Interviewer: The target is an acyl-CoA thioesterase from a Chloroflexota bacterium: MTDEFRHHTRVEVRFGDIDALRHVNNAVFISYVEQARVRYLRDVLAIDAIRGLPMILAHISCDFRSPILFGEPVEVATRVDWIGRSSFGMSHRVVAGEASRSAAEASSVLVCYDYAGGRPEPIQAAWRGSLAAYEGRALDRPRDAR

The starting design is a 78-residue minibinder: SAAGRMHLFRLVGDGRSFEVLYDETRPRVVEVGGGPPPRSEAELDRALASTAEAVEEEGLEVETLRAAVEVARRFLFS

Co-folded model of the target and the binder:
């Protein structure tokens, strides 16, 4: 396992992101993570997210560690940690400030999904290959870890 | 902002999708967005069933999803 992230998305903190305590509202961190996820999928899998992703977002969880202030530089690092049969898991780190402190850590689980048929479908072999090549390591989960 | 944990789930059903943003730390739904919200409890229940089936087939836990949907029911229809 590596702590390194190869994909980074700059995010601009907007005035509307700020709560009454003059910090970025916790719910807004989720949108920062979503922006980075979409950018990653576009960059690595060439998915056109405008028409919707061919997958269910099974889950994003976000652990908040420190507040972000208006005007701070913000960047979200994203990687894929594992690939299952129809699903894959991603990690995100929201870094903020000139020293790039870890302001939040998040994970995402996506399930490839046939919306017309209403059921999960196996991840494409091409995507499995592209993700492993981009991350520079094997990502497949052990079958017996179900 | 305060320390805590939030979850976002995208539910699918009836050819539609929407998102539930759930604050686990102060159990509440913060928002239902990402598409038109379900119009009835029955539509919400079908979306949960479809989404939970997909998640369970991958061997992933659905308990947080079910908790979020139960709170979303009260948020949307109470």

How does it sit?

Designer: All structures and binding effects here are computed, and none has been tested experimentally. The binder's first strand pairs with a target strand: G4, M6, L8 and R10 form backbone hydrogen bonds with target F64, C62, I60 and L57, respectively. Binder R5 makes a salt bridge with target D63, while binder H7 and F9 lie against target H59. From a binder helix, A54 meets target Y113 and P120. This design is our first baseline.

Interviewer: Which binds more tightly, the E19Y design or the baseline?

Designer: Neither; they are predicted to be equivalent. Tyrosine removes a negative charge near target E34 but finds no lasting contact of its own, so the baseline keeps E19.

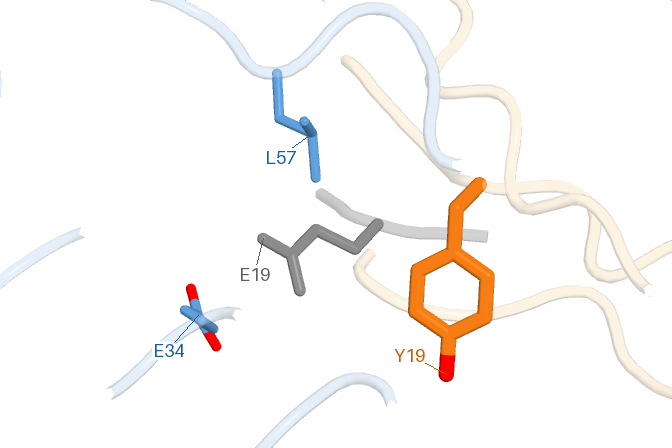
E19Y beside target E34 and L57, with the old side chain gray, the new one orange and target residues blue. Only one of the repeated predictions is pictured each time, with dashes for its possible hydrogen bonds; the text follows the consensus of the predictions, so the two can differ.

Interviewer: True or false: A2Y/V71A changes binding very little.

Designer: False; predicted binding improves. Binder A2 offers a backbone hydrogen bond to target N26. Tyrosine also bonds to N26 and spreads across target F64, R65, S66 and P67. Binder position 71, in the second helix, makes no steady contact either way. Neither change can take sole credit, and both enter the baseline.

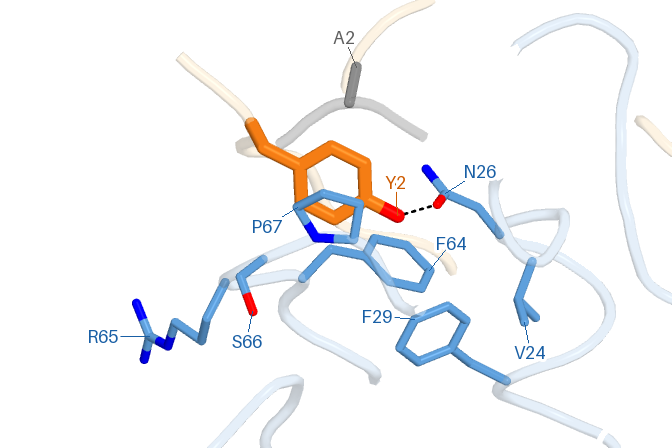
A2Y with target N26 and F64 through P67.

Interviewer: Is R5Y/V55K likely to hurt the interaction?

Designer: Yes, it is expected to hurt badly. Tyrosine lies along target S61, C62 and D63 but loses the salt bridge, a plausible cost. Binder loop position 55 goes from grazing target A58 to grazing H59, and may contribute too. The baseline stands.

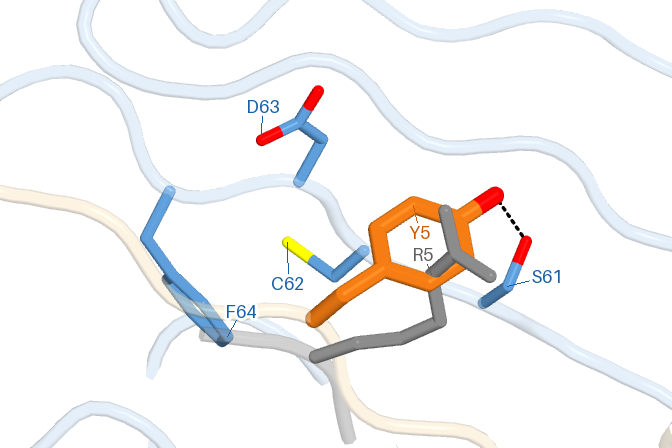
R5Y with target S61, C62 and D63.

Interviewer: Would Y2S strengthen the binder's grip?

Designer: No, modelled binding stays roughly where it is. Serine only brushes target N26 and the F64 to P67 stretch that tyrosine covers, suggesting the ring is dispensable despite its contacts. Y2 stays.

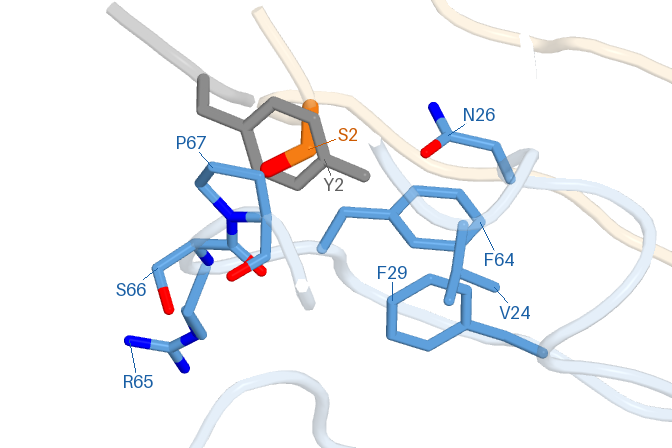
Y2S with target N26 and F64 through P67.

Interviewer: Would A3P/E58G make the binder better?

Designer: Probably, yes, according to the predictions. Proline, like alanine, only skims target F64. Glycine gives up glutamate's hydrogen bonds and packing with target S86 and S87, leaving faint contact with W82, S87 and R141. Those losses don't explain a gain. Proline's rigidity or glycine's flexibility may help these binder loops settle, and binder R5, H7 and R10 do gain packing. Both changes join the baseline.

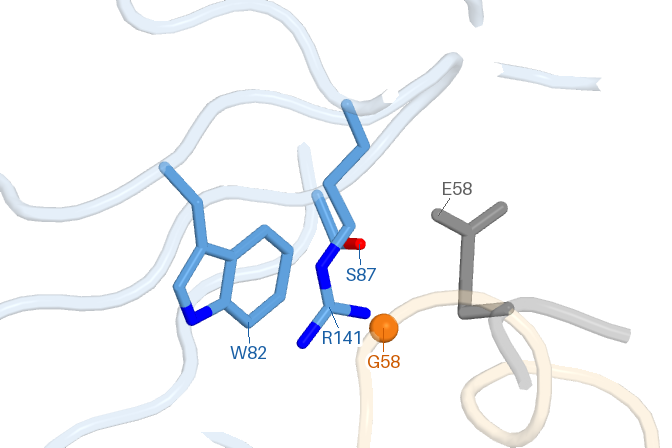
E58G with target W82, S87 and R141, the old binder overlaid on the new pose.

Interviewer: Consider Y2P/V55L. Does it raise, lower or preserve binding?

Designer: It lowers predicted binding. Proline has a backbone hydrogen bond to target N26 but lacks tyrosine's packing. Binder V55 now rests against target A58 and V111, whereas leucine only grazes A58 and H59. Either loss could matter, and neither change is kept.

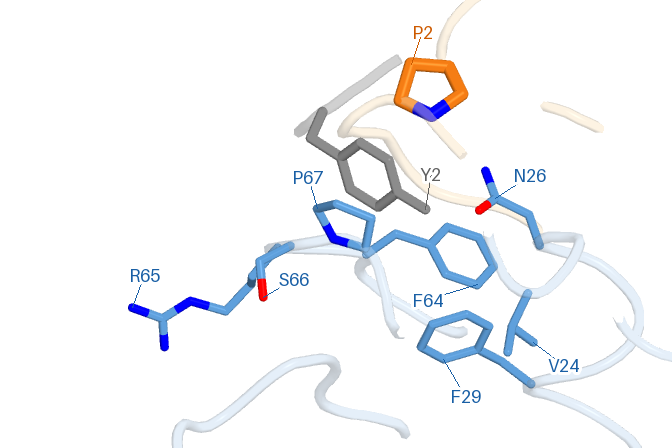
Y2P with target V24, N26 and F64 through P67.

Interviewer: Which holds the target more tightly, M6V or the baseline?

Designer: Neither; they look alike in the models. Valine keeps methionine's contacts with target N26 and F64 and the backbone bond to C62, so a shorter hydrophobic side chain seems sufficient. M6 remains.

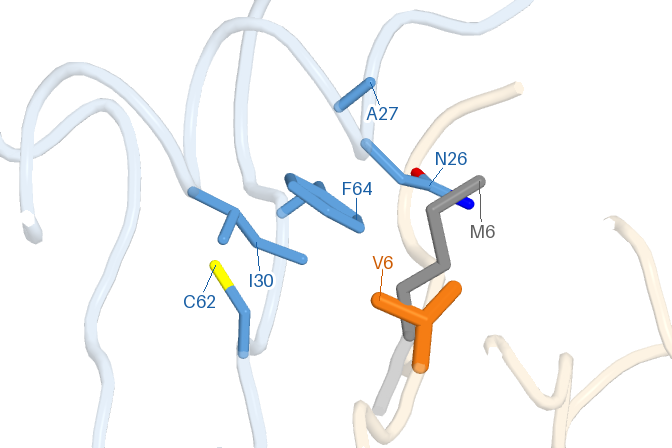
M6V with target N26, C62 and F64.

Interviewer: True or false: L8M makes little difference to binding.

Designer: True, as computed. Both residues pair with the backbone of target I60 and nestle against it. Methionine also reaches target I30, but binder M6 loses contact with target N26. L8 stays.

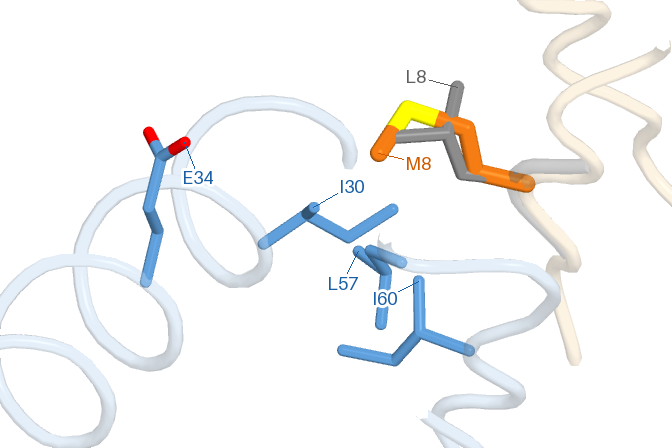
L8M with target I30 and I60.

Interviewer: Is R5V/H7V likely to harm the interaction?

Designer: Yes, the predicted loss is large. Binder V5 still touches target D63 but cannot form a salt bridge. Binder V7 retains target S61 while losing histidine's hydrogen bond and packing with H59. Valine suits strands, but probably cannot replace this polar chemistry. The two effects can't be separated, and the baseline holds.

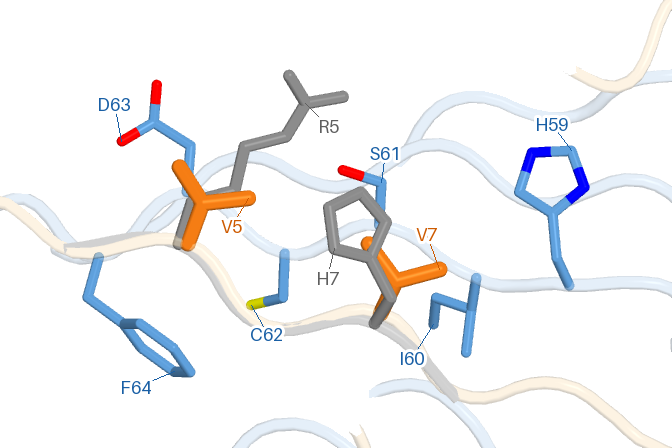
R5V/H7V with target H59, S61 and D63.

Interviewer: Would Y2I tighten the grip?

Designer: No, expected binding is about the same. Isoleucine covers the same target stretch, F64 to P67. Tyrosine's hydrogen bond to target N26 goes, while binder S1 gains one through its backbone. We keep Y2.

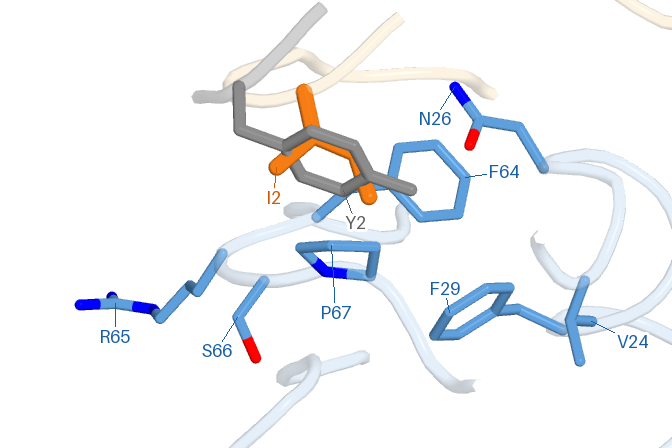
Y2I with target N26 and F64 through P67.

Interviewer: Would R5H improve the design?

Designer: Probably not; it is predicted to be worse. Histidine hydrogen-bonds to target S61 and contacts C62 and D63, but the salt bridge disappears. Being shorter and mostly neutral, it is likely a poorer partner for aspartate. R5 stays.

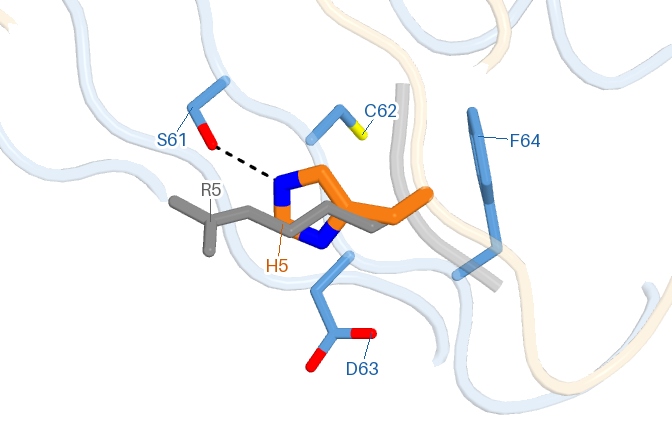
R5H with target S61, C62 and D63.

Interviewer: Does R5E raise, lower or preserve binding?

Designer: It lowers predicted binding sharply. No reliable bound arrangement emerges, so the new contacts are unknown. Replacing arginine's attraction to target D63 with repulsion is the likely cause. The baseline is unchanged.

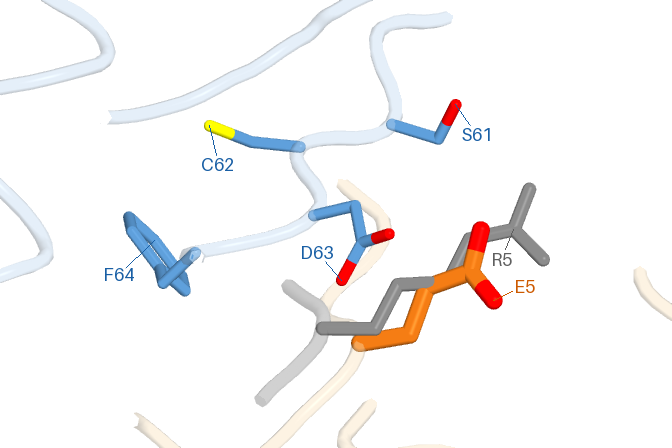
R5E with target S61 through F64.

Interviewer: Compare P3D/M6V with the baseline. Which binds more tightly?

Designer: The baseline does, in the predictions. Aspartate skims target F64 just as proline does. Valine keeps target C62 and F64 but here loses N26. Since M6V alone is neutral, suspicion falls on P3D or the combination, perhaps through lost loop rigidity. Neither is adopted.

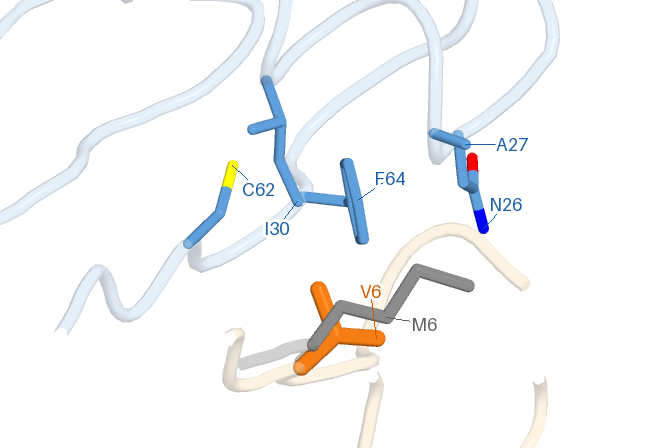
M6V with target N26, C62 and F64.

Interviewer: True or false: F9L changes binding very little.

Designer: True, as modelled. Leucine takes over phenylalanine's contact with target H59, suggesting this strand position needs no aromatic ring. F9 remains.

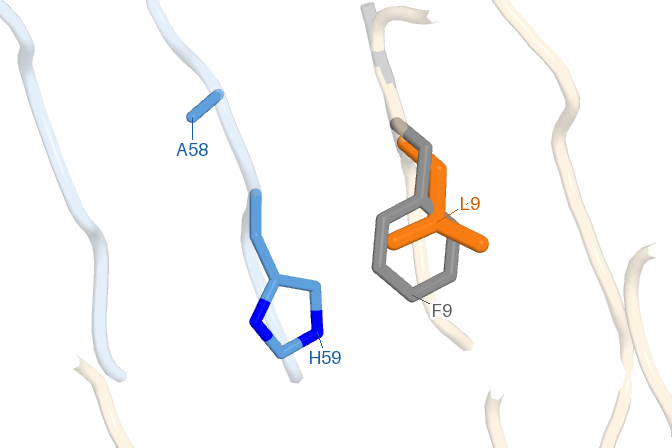
F9L with target A58 and H59.

Interviewer: Is R5Y/L60T likely to hurt?

Designer: Yes, computed binding is far worse. Tyrosine hydrogen-bonds to target S61 but forfeits the salt bridge with D63. In the binder loop, the smaller, polar threonine loses leucine's contact with target H59, and binder E61 loses that contact too. Both changes may contribute, and both are dropped.

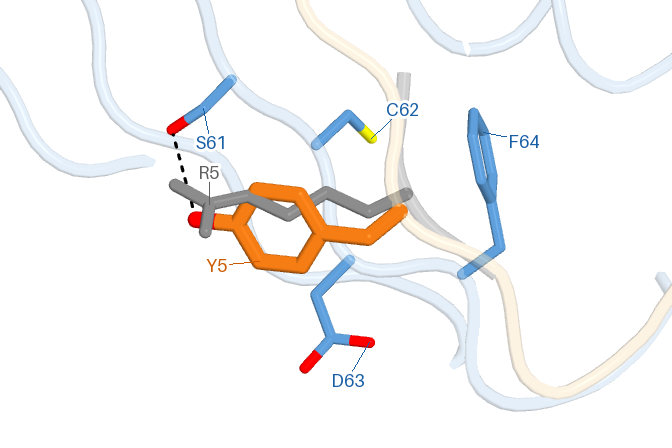
R5Y with target S61 and D63.

Interviewer: Would A54M strengthen the grip?

Designer: Yes, it is predicted to strengthen binding. In the baseline, this helix alanine reaches only target P120. Methionine contacts I56, V111, Y113 and P120, so its long, flexible side chain probably fills that hydrophobic target patch better. The change is carried forward.

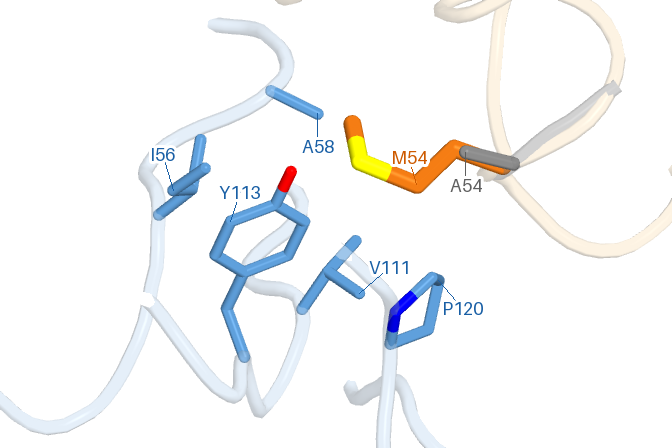
A54M with target I56, V111, Y113 and P120.

Interviewer: Which design is best overall?

Designer: The one carrying A2Y/A3P/A54M/E58G/V71A, which has a confidently modelled interface and is predicted to bind far better than the start: SYPGRMHLFRLVGDGRSFEVLYDETRPRVVEVGGGPPPRSEAELDRALASTAEMVEEGGLEVETLRAAVEAARRFLFS

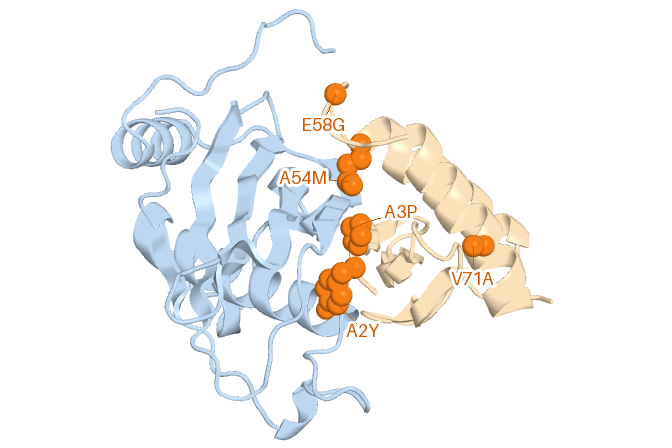
The final complex, with the target pale blue, the binder pale orange and side chains that differ from the start as orange spheres.

Interviewer: What does this target want from a binder?

Designer: The predictions favor a binder strand paired along target A58 to F64, with arginine at binder position 5 facing target D63. They also favor methionine over alanine at binder position 54, against the target's hydrophobic patch around V111 and Y113. Binder positions 6, 8 and 9 accept the alternative hydrophobic residues tried, and position 2 accepts tyrosine, serine or isoleucine.

Binder P3 and G58 in the loops, and H7 against target H59, look worth keeping, though their evidence comes from paired changes. The clearest thing to avoid is replacing binder R5, especially with a negative charge: every design without that arginine is predicted to bind worse.